Target, the molybdopterin synthase sulfur carrier subunit from Gammaproteobacteria: MIKVVFFARVREQLGMDELALQAEFADVSSLRTHLAKRNDNWARVFADHNLLVAVNHEMASSATALTSGDEVAFFPPVTGG

Starting antibody Fv: VH: QVQLVQSGAEVKKPGASVKVSCKGSGYTFKKYPIHWVRQAPGQRLEWIGEILTFAGVPYYNQKFKGRVTLTVDISASTAYMELSSLRSEDTAVYYCARGIDSPFHPRDLAVWGQGTLVTVSS VL: DVVMTQSPLSLPVTPGEPASISCRSSQSALYENGEQRLNWYLQKPGQSPQLLIYGASNRFSGVPDRFSGSGSGTDFTLKISRVEAEDVGVYYCMQITPALLTFGQGTKVEIK

Predicted starting complex, target first:
Amino acid sequence: MIKVVFFARVREQLGMDELALQAEFADVSSLRTHLAKRNDNWARVFADHNLLVAVNHEMASSATALTSGDEVAFFPPVTGG
Amino acid sequence: QVQLVQSGAEVKKPGASVKVSCKGSGYTFKKYPIHWVRQAPGQRLEWIGEILTFAGVPYYNQKFKGRVTLTVDISASTAYMELSSLRSEDTAVYYCARGIDSPFHPRDLAVWGQGTLVTVSS
Amino acid sequence: DVVMTQSPLSLPVTPGEPASISCRSSQSALYENGEQRLNWYLQKPGQSPQLLIYGASNRFSGVPDRFSGSGSGTDFTLKISRVEAEDVGVYYCMQITPALLTFGQGTKVEIK
Repeated sequence: MIKVVFFARVREQLGMDELALQAEFADVSSLRTHLAKRNDNWARVFADHNLLVAVNHEMASSATALTSGDEVAFFPPVTGG
Repeated sequence: QVQLVQSGAEVKKPGASVKVSCKGSGYTFKKYPIHWVRQAPGQRLEWIGEILTFAGVPYYNQKFKGRVTLTVDISASTAYMELSSLRSEDTAVYYCARGIDSPFHPRDLAVWGQGTLVTVSS
Repeated sequence: DVVMTQSPLSLPVTPGEPASISCRSSQSALYENGEQRLNWYLQKPGQSPQLLIYGASNRFSGVPDRFSGSGSGTDFTLKISRVEAEDVGVYYCMQITPALLTFGQGTKVEIK
């Protein structure tokens, strides 16, 4: 199971805070592709390559490998922090 | 025991700044965003913003953007809220808070600090 | 902006009697996943808020079963089946929207 959480305007655009997925994914890129297929709105959100990602509370990239039990966060870039 | 412990009461003059700290214990600090909420005397609670602790990335209620800065020190398990250019209207109790023990619902605020009274008077 | 309105604002009660607090929002609390994103808090005198109900109807851990939440969309109710002296304080509803958290004005429950 992969746990996906969304913050800030990503949460606003998708209309949800989190999503649990039973599927397996090799990396963040494959997870993004899966999420983008959900509907046209999700495709637009995940087409934005400025979107930041973290895996298990560490900053990550599209190439970052995933394993069952991982938590993946998607959030927009902001100033500060 | 999951706790949030805040710094002590502050008395400030108009125009000054205040920085309130919030130390988390009994849990993995970077797993949960920290939220800030204030309550002026006789008023409702107002959400100020949240900070993603693992990334140090703040998000603000638009009402407070520009005067409030949220930061974290992960190594100290401590979040900070700084409010600048203080006015008498900023007199309030400031709370930090964290979501329930489910990472799926990070905004169901269940663990609250004890509150920090900030008094702004001339 | 979301506007949250509670009724009544003051609720004097006799111990052992029921109490009911209403919360109305200008914006539906229903998320696309079917959840009602509305919470209830109690702030006892001199204390921090404490979570009572989340998701409109789920009692938080340790909350007595005399507290119950109901409602959907824009109209929500907190009920206390038998008020106890320790239940005095200010009750707040809070709506979670994608952008922000919004609290109601509060309902002060006190023993008459």

The site combined a hydrophobic patch around target Phe7, Phe75, Pro76 and Val78 with a charged stretch that included Arg11, Glu12, Asp17 and Glu18. In the starting design, CDR-H2 covered much of the patch, while CDR-H3, CDR-L1 and CDR-L3 met the charged stretch. Antibody residues are labelled heavy or light, and numbering is sequential along each chain.

All structures and binding outcomes here were predicted by computation, and none was measured in the laboratory. Each design added one mutation to the current lead, the best design up to that point.

## Light R37Q

Light Arg37, in CDR-L1, formed a salt bridge with target Asp17. With R37Q, the predicted interface was far worse than that of the current lead. The variant could not be placed reliably on the target. Glutamine can donate hydrogen bonds but has no charge, so a positive partner for Asp17 was probably important here.

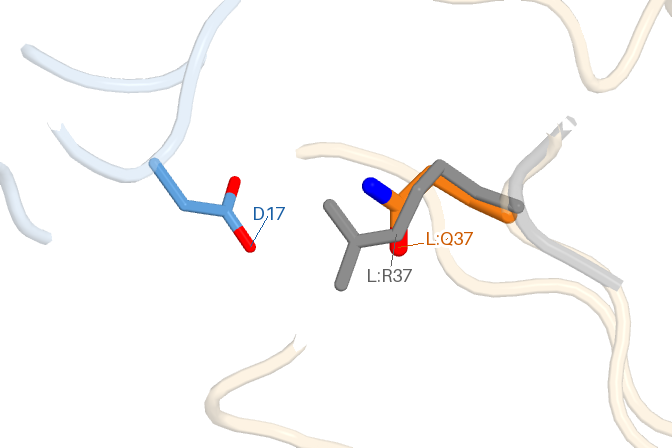
Light R37Q laid onto the earlier design's pose near target Asp17, with the old side chain gray, the new one orange and the target blue. Dashes in these pictures mark polar contacts in a single prediction; the text goes by what most predictions agree on, which may be fewer bonds.

## Heavy E50N

Heavy Glu50, in CDR-H2, paired its charge with target Arg11. With E50N, predicted binding came out about equal to the current lead, and the mutation was not kept. Asn50 had no consistent target contact, and the antibody shifted. Heavy Tyr59 left target Pro76 and hydrogen bonded to Glu12, while heavy Phe104 lost target Lys3. Light Thr97 gained a backbone hydrogen bond with target Arg11, and light Pro98 met target Gly15. These gains may have offset the losses.

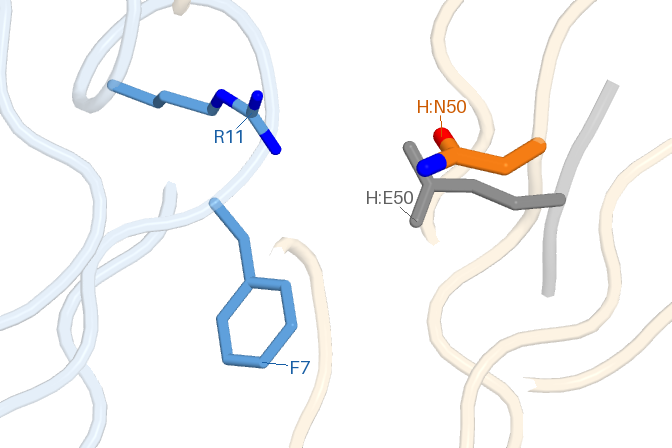
Heavy E50N with target Phe7 and Arg11.

## Heavy F104R

Heavy Phe104, in CDR-H3, lay against target Lys3, Glu18 and Ala20. In the F104R variant, modelled recognition was about the same, and the current lead stayed. Arg104 exchanged that packing for a backbone hydrogen bond with target Glu18, which suggested that the aromatic ring was replaceable.

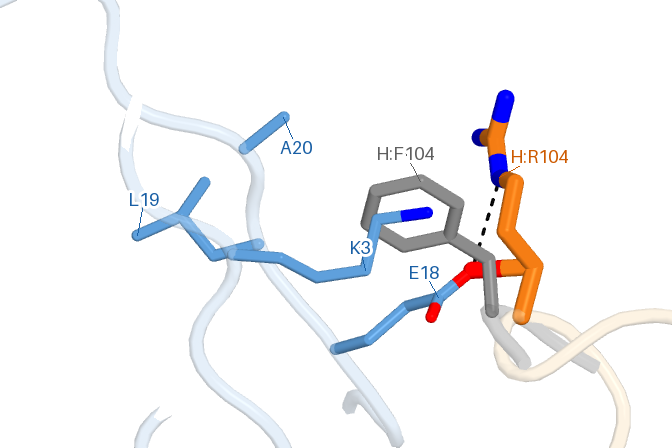
Heavy F104R with target Lys3, Glu18, Leu19 and Ala20.

## Heavy F104H

F104H put a smaller, more polar ring where heavy Phe104 touched target Lys3, Glu18 and Ala20. The mutation hardly moved predicted binding and was set aside. His104 retained only the Lys3 contact, and heavy Lys31 gained a backbone hydrogen bond with target His57. As with arginine, the full reach of phenylalanine seemed unnecessary.

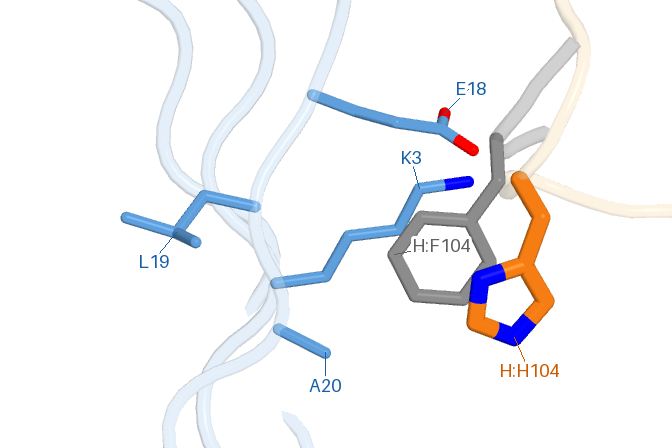
Heavy F104H with target Lys3, Glu18, Leu19 and Ala20.

## Heavy H105L

Heavy His105, in CDR-H3, only grazed target Glu18. If tested, H105L was expected to come out level with the current lead, so histidine stayed. Leu105 was just as marginal a neighbor of Glu18, probably too little engaged for its chemistry to matter.

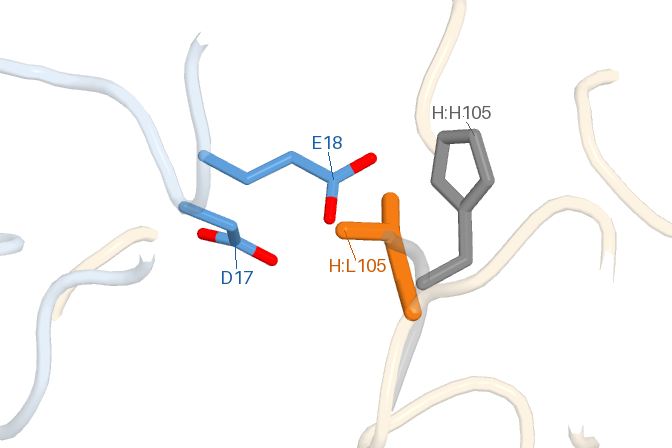
Heavy H105L with target Asp17 and Glu18.

## Heavy L52D

Heavy Leu52, in CDR-H2, rested against target Phe7 and Phe75. The computed interface for L52D was far worse than that of the current lead, and no dependable binding arrangement emerged. Aspartate is short and charged, so it likely gave up hydrophobic packing while placing a carboxylate where it would be costly to bury.

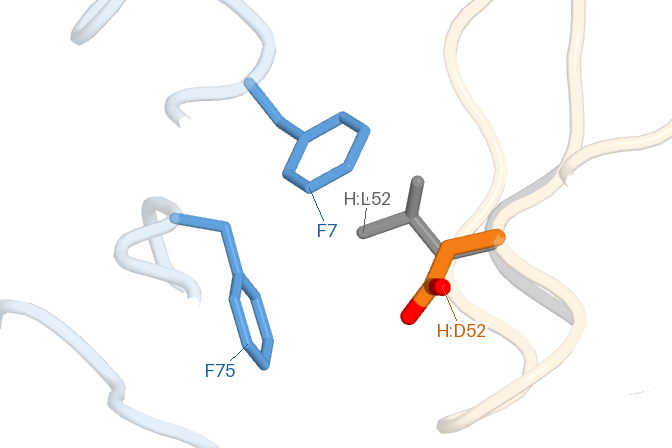
Heavy L52D laid onto the earlier design's pose, with target Phe7 and Phe75.

## Heavy R107E

Heavy Arg107, in CDR-H3, made a salt bridge with target Asp17 and lay along target Arg11 despite their like charges. With R107E, predicted binding came out weaker than for the current lead. The variant's placement was uncertain, so no new contacts could be assigned. Any attraction to Arg11 may have been outweighed by repulsion from Asp17 and by reduced packing.

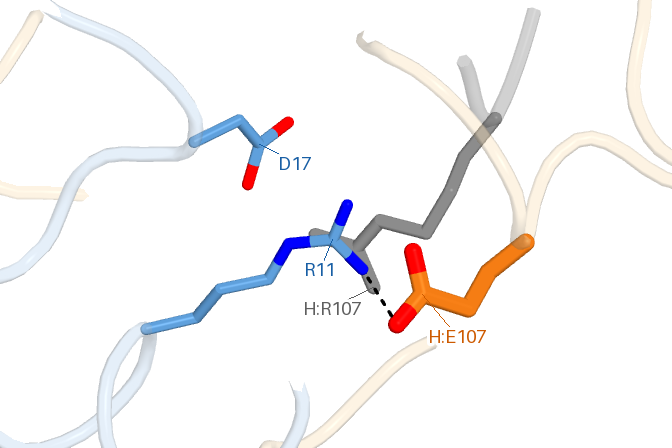
Heavy R107E with target Arg11 and Asp17.

## Heavy R107L

R107L replaced the same heavy arginine, beside target Arg11 and Asp17, with a nonpolar side chain. In this variant, predicted recognition was intact but no better, and the current lead was unchanged. Leu107 still packed against Arg11, although the Asp17 salt bridge was gone and light Ala99 lost target Glu12. Packing, together with relief of the charge repulsion, apparently made up for the bridge.

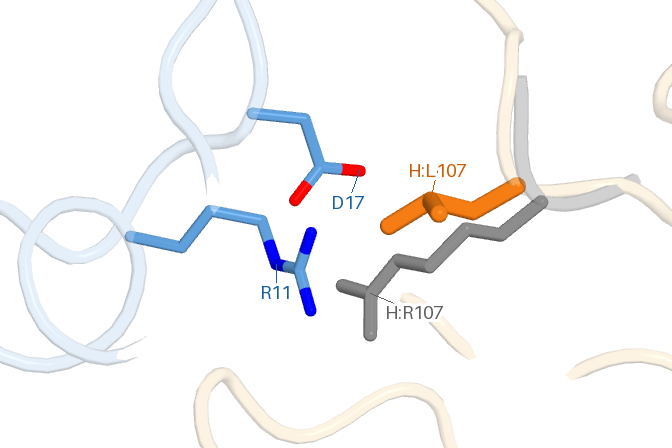
Heavy R107L with target Arg11 and Asp17.

## Heavy Y59F

Heavy Tyr59, in CDR-H2, touched target Ala8 and Pro76 and hydrogen bonded to the Pro76 backbone. Y59F, which removed the hydroxyl, left computed binding about where it was and was not adopted. Phe59 sat against target Ala8 and Glu12. Light Glu32 gained a salt bridge with target Arg38, light Pro98 traded target Glu12 for Gly15, and light Tyr31 lost its packing with target Met16 and its hydrogen bond to Asp17. The hydroxyl appeared dispensable, perhaps because other contacts could adjust.

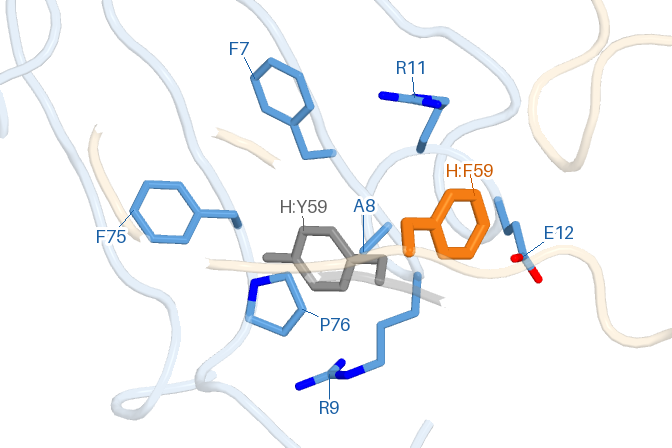
Heavy Y59F with nearby target residues, including Ala8, Glu12 and Pro76.

## Heavy L52Y

L52Y placed an aromatic ring where heavy Leu52 met target Phe7 and Phe75. The design was predicted to come out ahead, and it became the current lead. Tyr52 kept both phenylalanine contacts and also reached target Ala73. The antibody shifted as well: heavy Phe54 left target Phe75 for Glu58 and Met59, heavy Val57 picked up target Pro76, and heavy Tyr59 lost its contacts with that proline. Set beside the aspartate result, this suggested that the patch favored a large, uncharged side chain able to cover more hydrophobic surface.

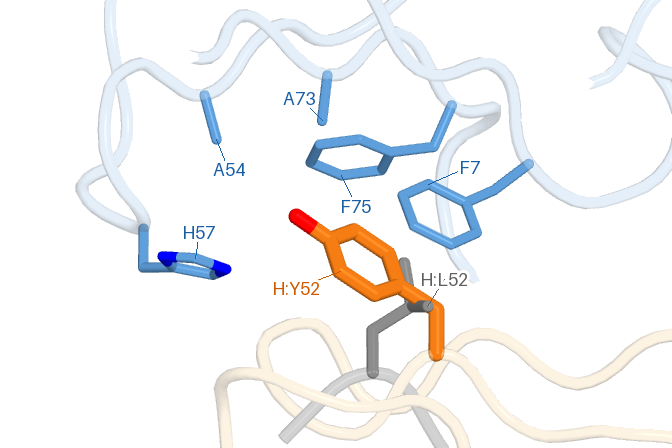
Heavy L52Y with target Phe7, Ala54, His57, Ala73 and Phe75.

## Heavy R107S

In the current lead, now carrying heavy L52Y, heavy Arg107 still lay along target Arg11 and bridged to Asp17. The predicted interface for R107S was far worse, and the variant had no trustworthy placement. Serine likely offered neither the salt bridge of arginine nor the packing that leucine had preserved. All three substitutions fitted a need for bulk without negative charge, though glutamate and leucine had been tried on the starting design.

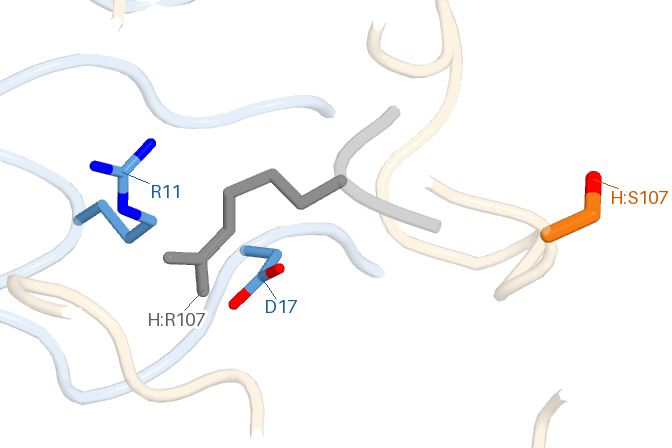
Heavy R107S laid onto the earlier design's pose, with target Arg11 and Asp17.

## Light E32D

Light Glu32, in CDR-L1, formed a salt bridge with target Arg38 in the current lead. With E32D, modelled binding came out about equal, and glutamate was retained. Asp32 kept the bridge, while heavy Tyr59 lost its packing against target Glu12. The charge pair seemed to tolerate an acid one methylene shorter.

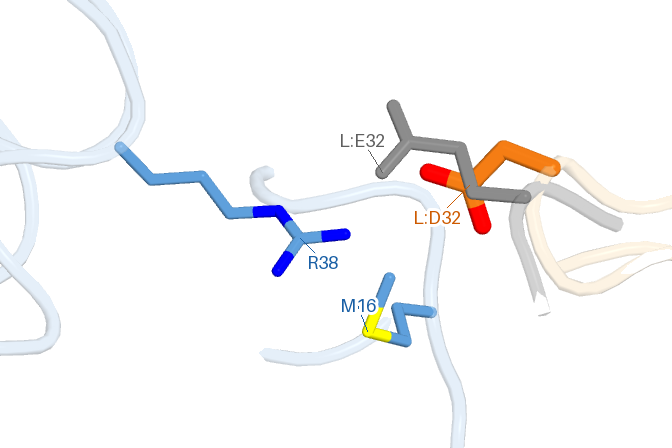
Light E32D with target Met16 and Arg38.

## Heavy P106H

Heavy Pro106, in CDR-H3, made only glancing contact with target Glu18. In the P106H variant, predicted recognition was better, and the mutation joined L52Y in the current lead. His106 merely brushed target Lys3, so the contacts did not explain the gain. Removing proline's backbone constraint may have let the loop settle differently.

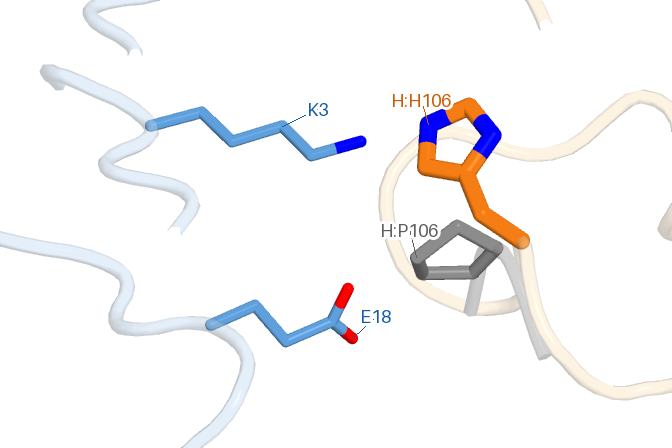
Heavy P106H with target Lys3 and Glu18.

## Heavy V57T

Heavy Val57, in CDR-H2, nestled against target Pro76 and Val78. V57T impaired predicted binding relative to the current lead and was dropped. Thr57 held on to Pro76 but lost Val78, and heavy Arg107 no longer packed against target Asp17. Threonine resembles valine in shape but swaps a methyl for a hydroxyl, which probably suited this nonpolar surface less well.

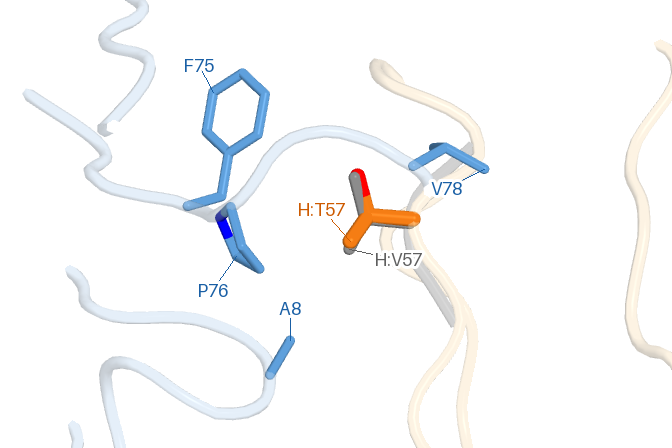
Heavy V57T with target Ala8, Phe75, Pro76 and Val78.

## Heavy K31V

Heavy Lys31, in CDR-H1, leaned against target His57. K31V was expected to bind better than the current lead and was carried forward. Val31 kept the His57 contact, and the additions appeared in CDR-H3: heavy Pro103 reached target Val5 and Glu71, and heavy His106 met target Phe7. Lysine had formed no salt bridge here, so a compact nonpolar residue may have done the same job while letting the neighboring loop sit closer.

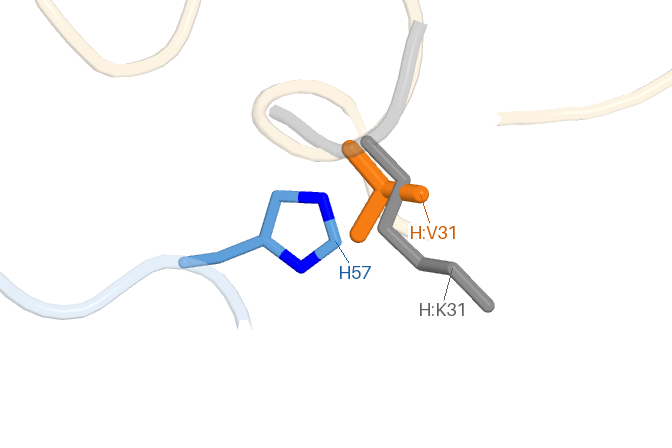
Heavy K31V with target His57.

## Final design

The best design carried heavy K31V, L52Y and P106H. It was predicted to bind far better than the starting antibody, and its interface was modelled with confidence.

Final sequence: VH: QVQLVQSGAEVKKPGASVKVSCKGSGYTFKVYPIHWVRQAPGQRLEWIGEIYTFAGVPYYNQKFKGRVTLTVDISASTAYMELSSLRSEDTAVYYCARGIDSPFHHRDLAVWGQGTLVTVSS VL: DVVMTQSPLSLPVTPGEPASISCRSSQSALYENGEQRLNWYLQKPGQSPQLLIYGASNRFSGVPDRFSGSGSGTDFTLKISRVEAEDVGVYYCMQITPALLTFGQGTKVEIK

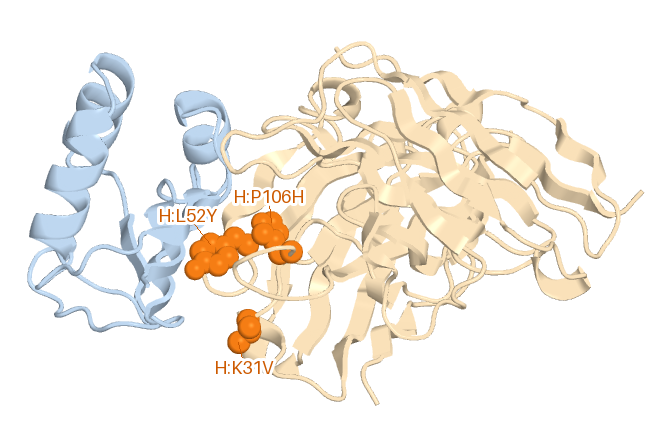
The final complex, with the target pale blue, the antibody pale orange and the side chains that differ from the start as orange spheres.

## What the target wanted from a binder

The predictions favored broad hydrophobic coverage by CDR-H2. Heavy position 52 did best with tyrosine over target Phe7, Ala73 and Phe75, and heavy 57 with nonpolar valine beside target Pro76 and Val78. They also preferred valine to lysine at heavy 31, against target His57, and histidine to proline at heavy 106, for less certain reasons.

Along the charged stretch, they favored a positive residue at light 37, whose arginine bridged to both target Asp17 and Glu18 in the final model. Heavy 107 appeared to need a substantial side chain, arginine or leucine, against target Arg11. Heavy 50, 59, 104 and 105 and light 32 tolerated the substitutions tried, without clear benefit.

The changes to avoid, by these predictions, were an acid at heavy 52, a polar replacement at heavy 57, loss of the charge at light 37, and a small or acidic residue at heavy 107.